# Side-chain swaps in a nanobody against a thioesterase superfamily protein

The target is a thioesterase superfamily protein: MTEFDALIGLRHSEQLVVEHKDTAAVYGSGALEVFATPAMIALMEKTCLMGVCDKIGEGNTTVGIAVNIKHLKASPVGSTIRCEAELVEVDRRRLVFEVKCFEDTTLVGEGIHERFVVESEKFMSKFK

The starting nanobody, numbered sequentially along its chain, is: QVQLQESGGGLVQPGSSLRLSCAASGFDFSQYRMAWVRQAPGKGPEWVSSISDSGSFIWYATSVKGRFSISRDNPSKTLYLQMNSLRPEDSAVYYCARTRAIRSADDVDYRGQGTQVTVSS

In silico complex, binder last:
């Protein structure tokens, strides 16, 4: 049990409108001008980050450590993609989120994302 | 009112199979992660398996992996647990649960009354 166990069940949502820069063709992850899987992962990470950032203590943030997702349906440029995240497991400073992306009511992606709580200044000091 | 009703338990010999069912009502079943939790006499609750709302992601406790199979049928609002190669240590009351977590017996919103599984050696 840690101070973060009480956050289990926390939900947060973010969205984007698919632009050309978000397509597989631009990312280099595919040939087609459809919403890139890496771009969907970035939205999923952002959703998890923003969902907990003001709930884990001043000076702390999270860093992504694992992604296990499925991209279920393609979305064209101009689509609005909504990501919903829920915190579903806490192991000390490790946070596990269930993430889902929707176009309207259609599920277009889902999976599990793990993040680790770090103190920002201490974490970055390792690179100086 | 949320209701979860387990069935399918019984007394069986080691190596046997049982299929548990859980009828759900009073909530939108298709929108919730579900789990099986078991409790043997004198022991704390033990998480057994979880399944995502769509059924696309499934988790098993190490003790049951390869022997048990969780599934759900969202149109009929029913959760299942197929238990194969049963062992005496699987003896417990088995609970259907609506859960907030993927691998925890403690973060349960609702659970049913349970169904007894007894594997006699």
């Amino acid at each position: 049990m840690t101070e973060f166990d009480a956050l289990i069940g926390l939900r947060h949502s973010e969205q984007l409108v698919v632009e050309h820069k978000d397509t597989a063709a631009v990312y280099g992850s595919g040939a087609l001008e459809v919403f890139a899987t890496p771009a969907m992962i970035a939205l999923m990470e952002k959703t998890c980050l923003m969902g907990v950032c003001d709930k884990i203590g001043e000076g702390n943030t999270t860093v992504g450590i694992a992604v296990n997702i499925k991209h279920l349906k393609a979305s064209p440029v101009g689509s609005t993609i909504r990501c919903e995240a829920e915190l579903v497991e806490v192991d000390r400073r490790r946070l596990v989120f269930e993430v889902k992306c929707f176009e309207d009511t259609t599920l277009v992606g889902e999976g599990i994302h793990e993040r680790f709580v770090v103190e920002s200044e201490k974490f970055m000091s390792k690179f100086k | 009112q949320v209701q979860l009703q387990e069935s399918g338990g019984g007394l069986v010999q080691p190596g046997s199979s049982l299929r548990l069912s859980c009828a759900a009502s009073g909530f939108d079943f298709s929108q919730y992660r579900m789990a099986w939790v078991r409790q043997a006499p004198g022991k704390g609750p033990e998480w057994v398996s979880s399944i995502s709302d769509s059924g696309s992601f499934i988790w098993y406790a190490t003790s049951v992996k390869g022997r048990f199979s969780i599934s759900r049928d969202n149109p009929s609002k029913t959760l299942y647990l197929q238990m194969n190669s049963l062992r005496p240590e699987d003896s417990a009351v088995y609970y259907c649960a609506r859960t907030r977590a993927i691998r925890s017996a403690d973060d349960v919103d609702y659970r049913g009354q349970g169904t007894q599984v007894t594997v006699s050696s």

The structures here are computed, so every effect on binding is a prediction rather than a measurement.

## The CDR2 and CDR3 loops

The first mutant combines Phe57Leu and Arg100Lys. In the starting binder, our initial reference, Phe57 rests against target Lys70, Glu110 and Gly111, while Arg100 only grazes target Ile8 and residues 86 to 88. According to the prediction, this mutant binds better than the reference, and both swaps carry forward. Leu57 now meets target Glu98, and binder Lys100 meets target Gly9. Binder Ser54 loses its hydrogen bond to target Glu110, but binder Asp53 no longer sits near that like charge. Reduced repulsion may help, though neither swap can be credited alone.

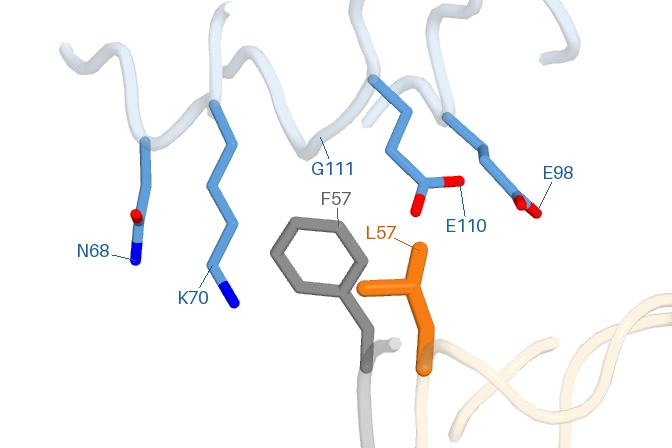
Phe57Leu near target Lys70, Glu98 and Glu110, with the old side chain gray, the new one orange and target residues blue. The close-ups each come from a single predicted structure, whose polar contacts are dashed; the text counts only contacts that most of the models share.

Lys100Tyr and Ile102Ser both alter CDR3. Binder Lys100 touches target Gly9, while Ile102 lies against target Val88 and shares a backbone hydrogen bond with it. Predicted binding goes down sharply. The mutant cannot be placed reliably on the target, so its contacts are unknown. Serine may offer valine too little nonpolar surface, or tyrosine may fit poorly.

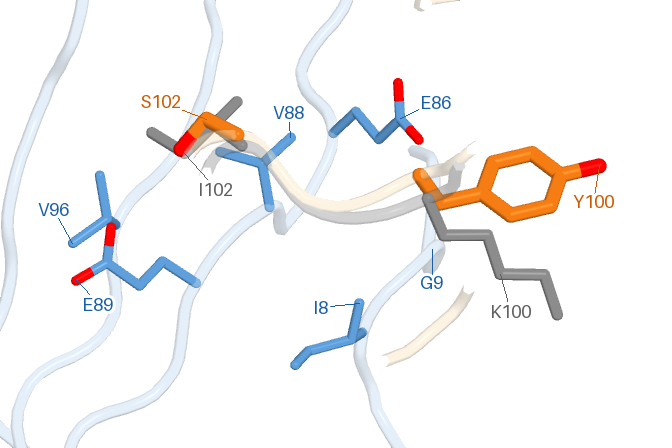
Lys100Tyr and Ile102Ser laid onto the reference pose, near target Gly9 and Val88.

Next come Asp53His and Ala101Gly. Binder Asp53 forms a salt bridge with the target's Lys100 and lies near its Glu98, while Ala101 brushes target Ile8 and Val88. Once these swaps are made, the binder is expected to grip far more loosely than the reference. No dependable arrangement emerges. Histidine cannot supply the bridge's negative charge, and glycine may make CDR3 too flexible.

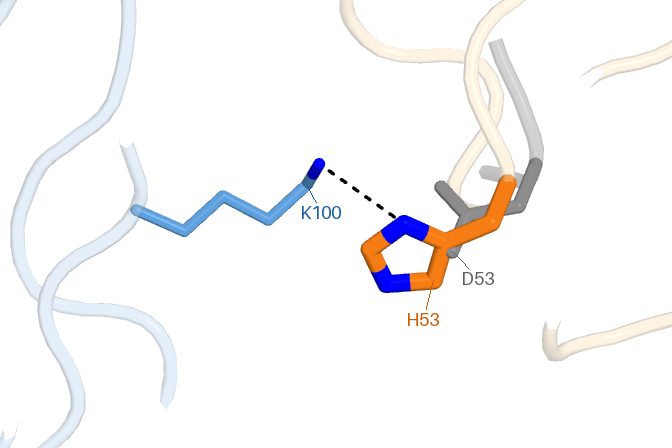
Asp53His beside the target's Lys100.

Leu57Phe restores the original ring and comes with Asp107Tyr. In the reference, Leu57 contacts target Glu98 and Asp107 contacts target Ile8. Computationally, this mutant binds more favorably, and it becomes the reference. Phe57 lies across target Glu110, Gly111 and Ile112, and Tyr107 keeps the Ile8 contact. An aromatic ring plausibly suits that nonpolar neighbor better than a carboxylate does, but either swap could supply the gain.

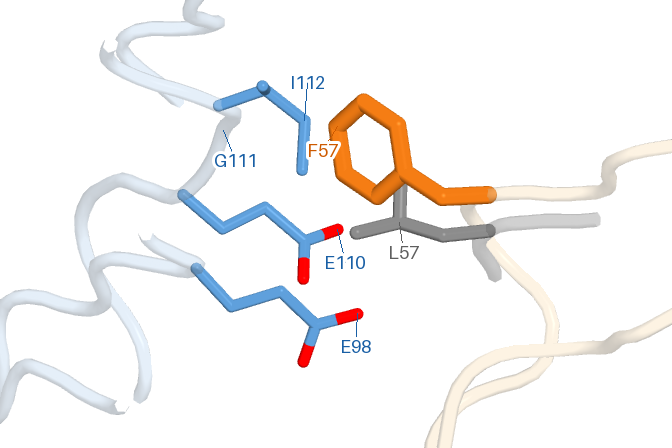
Leu57Phe with target Glu98, Glu110, Gly111 and Ile112.

Phe57Asn and Lys100Asn replace the binder's ring over target residues 110 to 112 and its lysine beside target Gly9. The prediction has this mutant binding worse than the reference. Asn100 still reaches Gly9, but Asn57 only skims target Glu98 and Glu110. Lost packing at binder position 57 is a likely cause, since a small amide covers less of the strand.

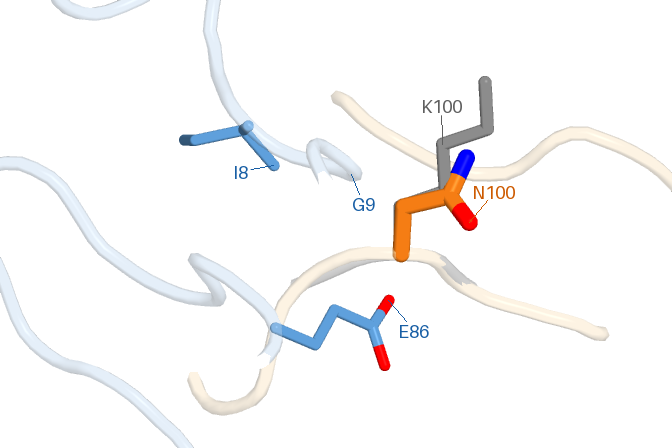
Binder swap Lys100Asn near target Ile8, Gly9 and Glu86.

Ser54Lys and Ser56Asn change two CDR2 serines near target Glu110, which Ser54 lightly touches and Ser56 engages in a hydrogen bond. Modeled binding stays about level, and the reference is kept. Lys54 finds no lasting partner, while Asn56 preserves the hydrogen bond and leans against Glu110. A positive charge near an acid apparently adds little unless the two actually pair.

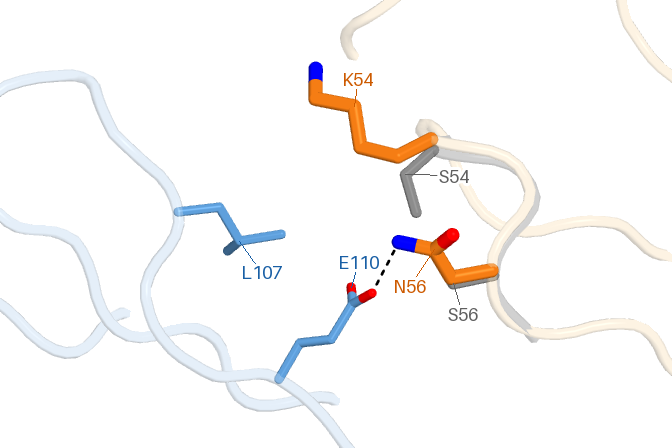
Ser54Lys and Ser56Asn with target Leu107 and Glu110.

## CDR1 and the loops around it

Arg33Ile and Asp53Lys alter charged binder residues. Arg33, in CDR1, bridges to target Glu86 and Glu98 and rests on Val88, while Asp53 pairs with target Lys100. With both swaps made, the predicted grip is far looser than the reference's. The complex has no trustworthy geometry, probably because isoleucine cannot pair with the glutamates and the new lysine would face a like charge.

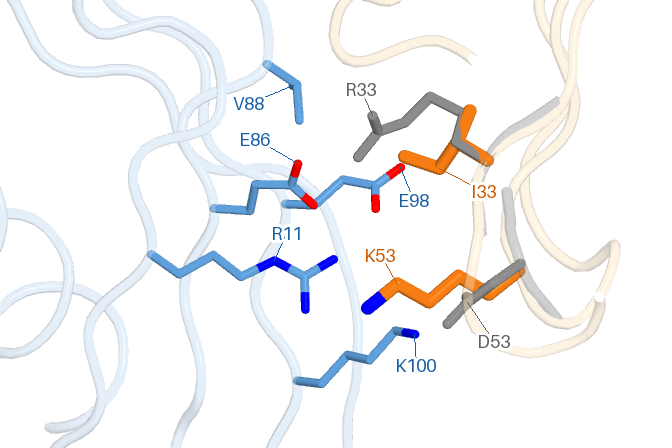
Arg33Ile and Asp53Lys laid onto the reference pose, near target Glu86, Glu98 and Lys100.

Arg33Ser changes the same bridging arginine, this time with Lys100His at the binder's contact with target Gly9. In the computation, this mutant binds much less favorably than the reference. Its position on the target is uncertain. Serine is polar but short and uncharged, so it is unlikely to stand in for arginine between the glutamates, and the histidine may add to the cost.

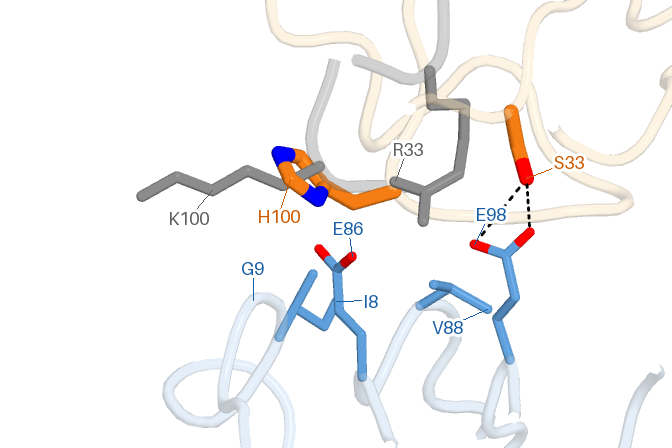
Arg33Ser and Lys100His with target Gly9, Glu86 and Glu98.

Ala101Val and Ile102Met keep a stretch of CDR3 nonpolar while changing its shape. Ala101 sits at the fringe of target Ile8 and Val88, and Ile102 bonds to the Val88 backbone while touching Val88 and Glu89. According to the prediction, the mutant binds far worse than the reference. No clear binding mode appears. Valine's branching or methionine's flexibility might disturb the backbone pairing, which suggests that nonpolar character alone is not enough here.

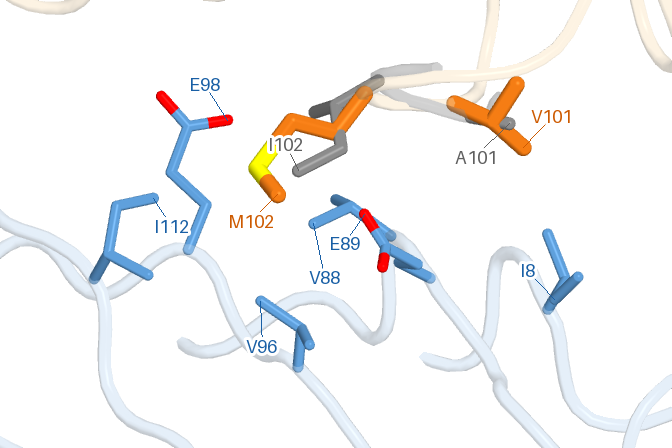
Ala101Val and Ile102Met near target Ile8, Val88 and Glu89.

Ser56Tyr and Lys100Ile replace the binder's hydrogen-bond partner for target Glu110 and its contact with target Gly9. Computed binding falls steeply. There is no reliable complex to explain why, though tyrosine may crowd CDR2, and branched isoleucine may not fit where a slender lysine does.

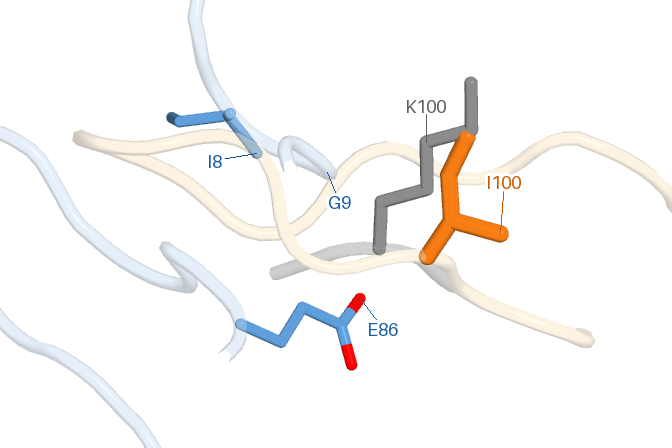
Binder swap Lys100Ile laid onto the reference pose, near target Ile8, Gly9 and Glu86.

Arg33Ser now comes with Phe57Val. The arginine pairs with target Glu86 and Glu98, and the ring covers target residues 110 to 112. After these swaps, the binder is expected to hold the target far more weakly than the reference does. It finds no settled placement, plausibly because charge pairing and strand packing are weakened together.

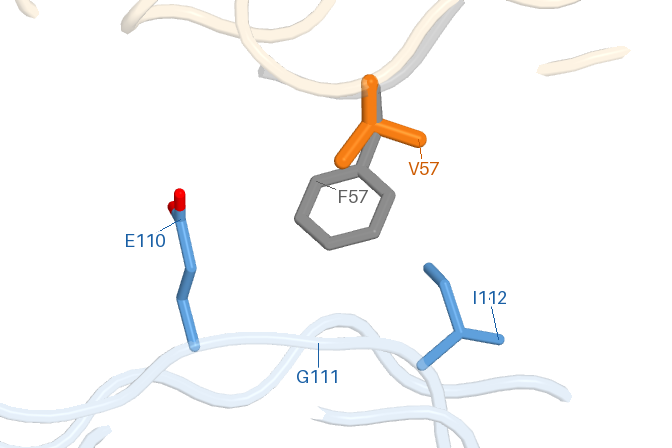
Phe57Val laid onto the reference pose, over target Glu110, Gly111 and Ile112.

Arg33Phe and Phe57Ser act on those same contacts, putting a ring by the target's Glu86 and Glu98 and a hydroxyl by its Glu110. Computationally, binding compares very unfavorably with the reference. The new contacts cannot be assigned. Phenylalanine has bulk but no charge, so the result fits a need for arginine's salt bridges, although the small Ser57 may also be responsible.

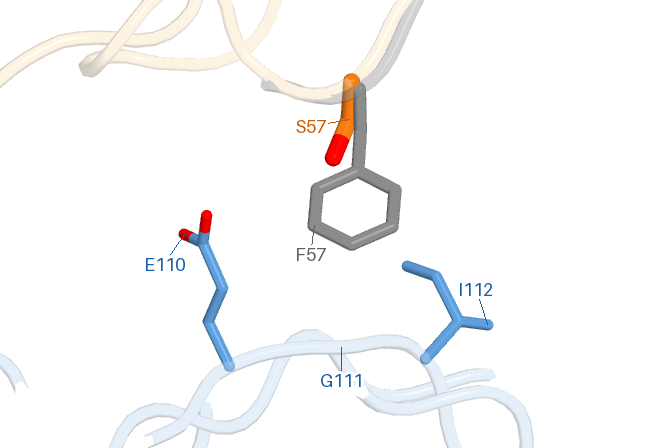
Phe57Ser laid onto the reference pose, beside target residues 110 to 112.

## The target strands bearing Val88 and Glu110

Phe57Val is next paired with Ile102Leu, changing the binder's contacts with target residues 110 to 112 and with target Val88 and Glu89. The prediction is that this mutant binds far worse than the reference. Val57 scarcely reaches Glu110. Leu102 keeps the backbone hydrogen bond and the packing with Val88 but loses Glu89. Thinner packing at both sites may explain the drop, which occurs even with binder Arg33 unchanged.

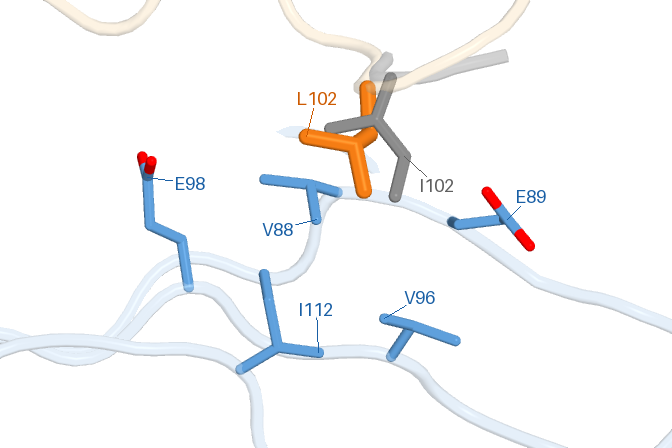
Ile102Leu among target Val88, Glu89, Val96 and Ile112.

Ser52Asn and Phe57Arg both fall in CDR2. Ser52 makes only glancing contact with target Glu98, and Phe57 spans target Glu110, Gly111 and Ile112. Predicted binding goes up greatly, and this mutant becomes the reference. Arg57 forms a salt bridge with Glu110 while still lying along Gly111 and Ile112, although binder Ser56 loses its hydrogen bond to Glu110. Asn52 remains marginal. Arginine's long stem and charged tip probably serve both packing and pairing, but the swap is not tested alone.

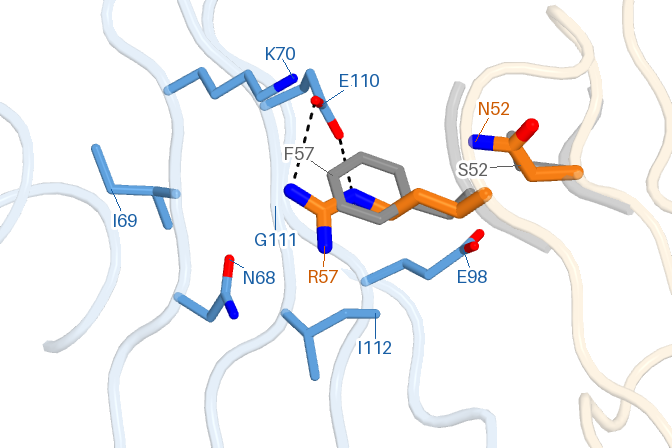
Ser52Asn and Phe57Arg with target Glu98, Glu110, Gly111 and Ile112.

## The target's Ile8 loop and the charged strands

Asp53His and Lys100Leu involve a Lys100 on each chain: the target's pairs with binder Asp53, and the binder's touches target Gly9. Once the swaps are made, the modeled grip is far looser than the reference's. No convincing complex forms. Both mutants containing Asp53His fare badly, which points toward the salt bridge without isolating it.

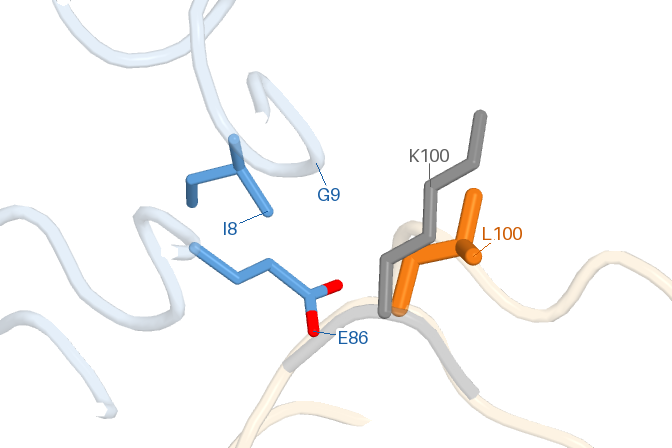
Binder swap Lys100Leu laid onto the reference pose, near target Ile8, Gly9 and Glu86.

Lys100Leu then joins Tyr107Glu, at the binder positions that meet target Gly9 and Ile8, respectively. By computation, this mutant binds much less favorably than the reference. Its orientation is unresolved. Glutamate would put a charge against nonpolar Ile8, and the two swaps make CDR3 more negative, which may be unwelcome on this acid-rich surface.

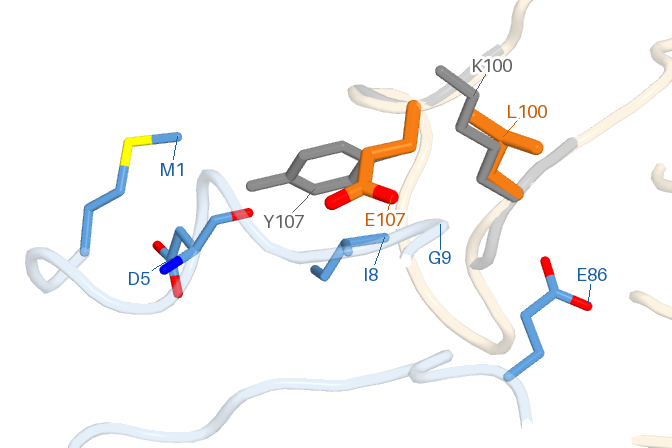
Lys100Leu and Tyr107Glu laid onto the reference pose, near target Asp5, Ile8 and Gly9.

Arg33Gly and Trp59Ser replace the binder's partner for target Glu86 and Glu98 and the ring that rests on target Ile112. According to the prediction, the mutant binds far worse than the reference. It cannot be positioned with confidence. Glycine has no side chain for salt bridges and serine offers little nonpolar surface, so both contacts are probably lost.

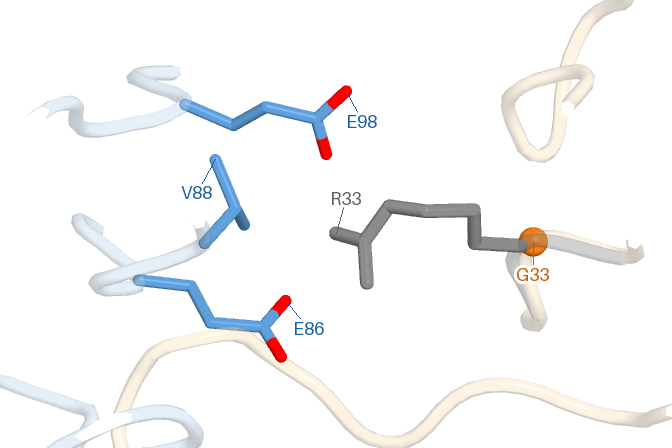
Arg33Gly laid onto the reference pose, near target Glu86, Val88 and Glu98.

## The whole interface

The best design carries Ser52Asn, Phe57Arg, Arg100Lys and Asp107Tyr. It is predicted to bind far better than the start, and its interface is modeled with confidence.

Its sequence is: QVQLQESGGGLVQPGSSLRLSCAASGFDFSQYRMAWVRQAPGKGPEWVSSINDSGSRIWYATSVKGRFSISRDNPSKTLYLQMNSLRPEDSAVYYCARTKAIRSADYVDYRGQGTQVTVSS

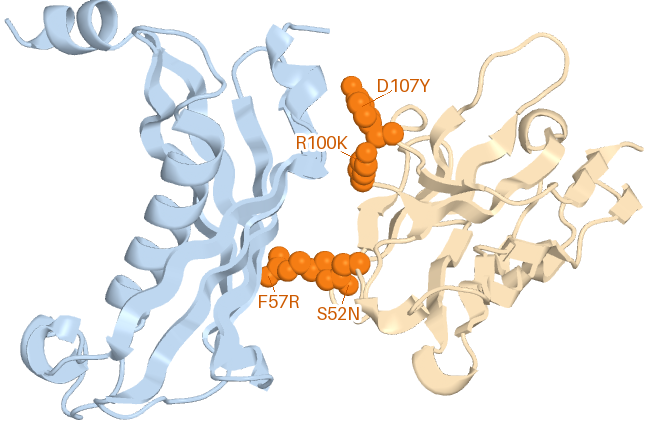
The final complex, with the target pale blue, the binder pale orange and side chains that differ from the start as orange spheres.

The predictions favor a binder that matches the charges on the target's strands. That means Arg33 against target Glu86 and Glu98, Asp53 against target Lys100, and a long, positive side chain at position 57 that pairs with target Glu110 while covering Gly111 and Ile112. Binder Arg103 also bridges to target Glu89, despite lying near target Arg94, but is never varied.

Around these charges, the favored binder packs closely, with Trp59 on target Ile112, Tyr107 on target Ile8 and its own Lys100 by target Gly9. It keeps a small Ala101 next to Ile102, whose backbone pairs with target Val88. Binder positions 54 and 56 tolerate the polar swaps tried there together.

Because every mutant carries two swaps, these single-position preferences are inferences. With that caution, the predictions argue against removing or reversing the paired charges, putting small residues at binder positions 57 or 59, replacing the binder's Lys100 with an uncharged residue, or reshaping its positions 101 and 102, even with swaps that look conservative.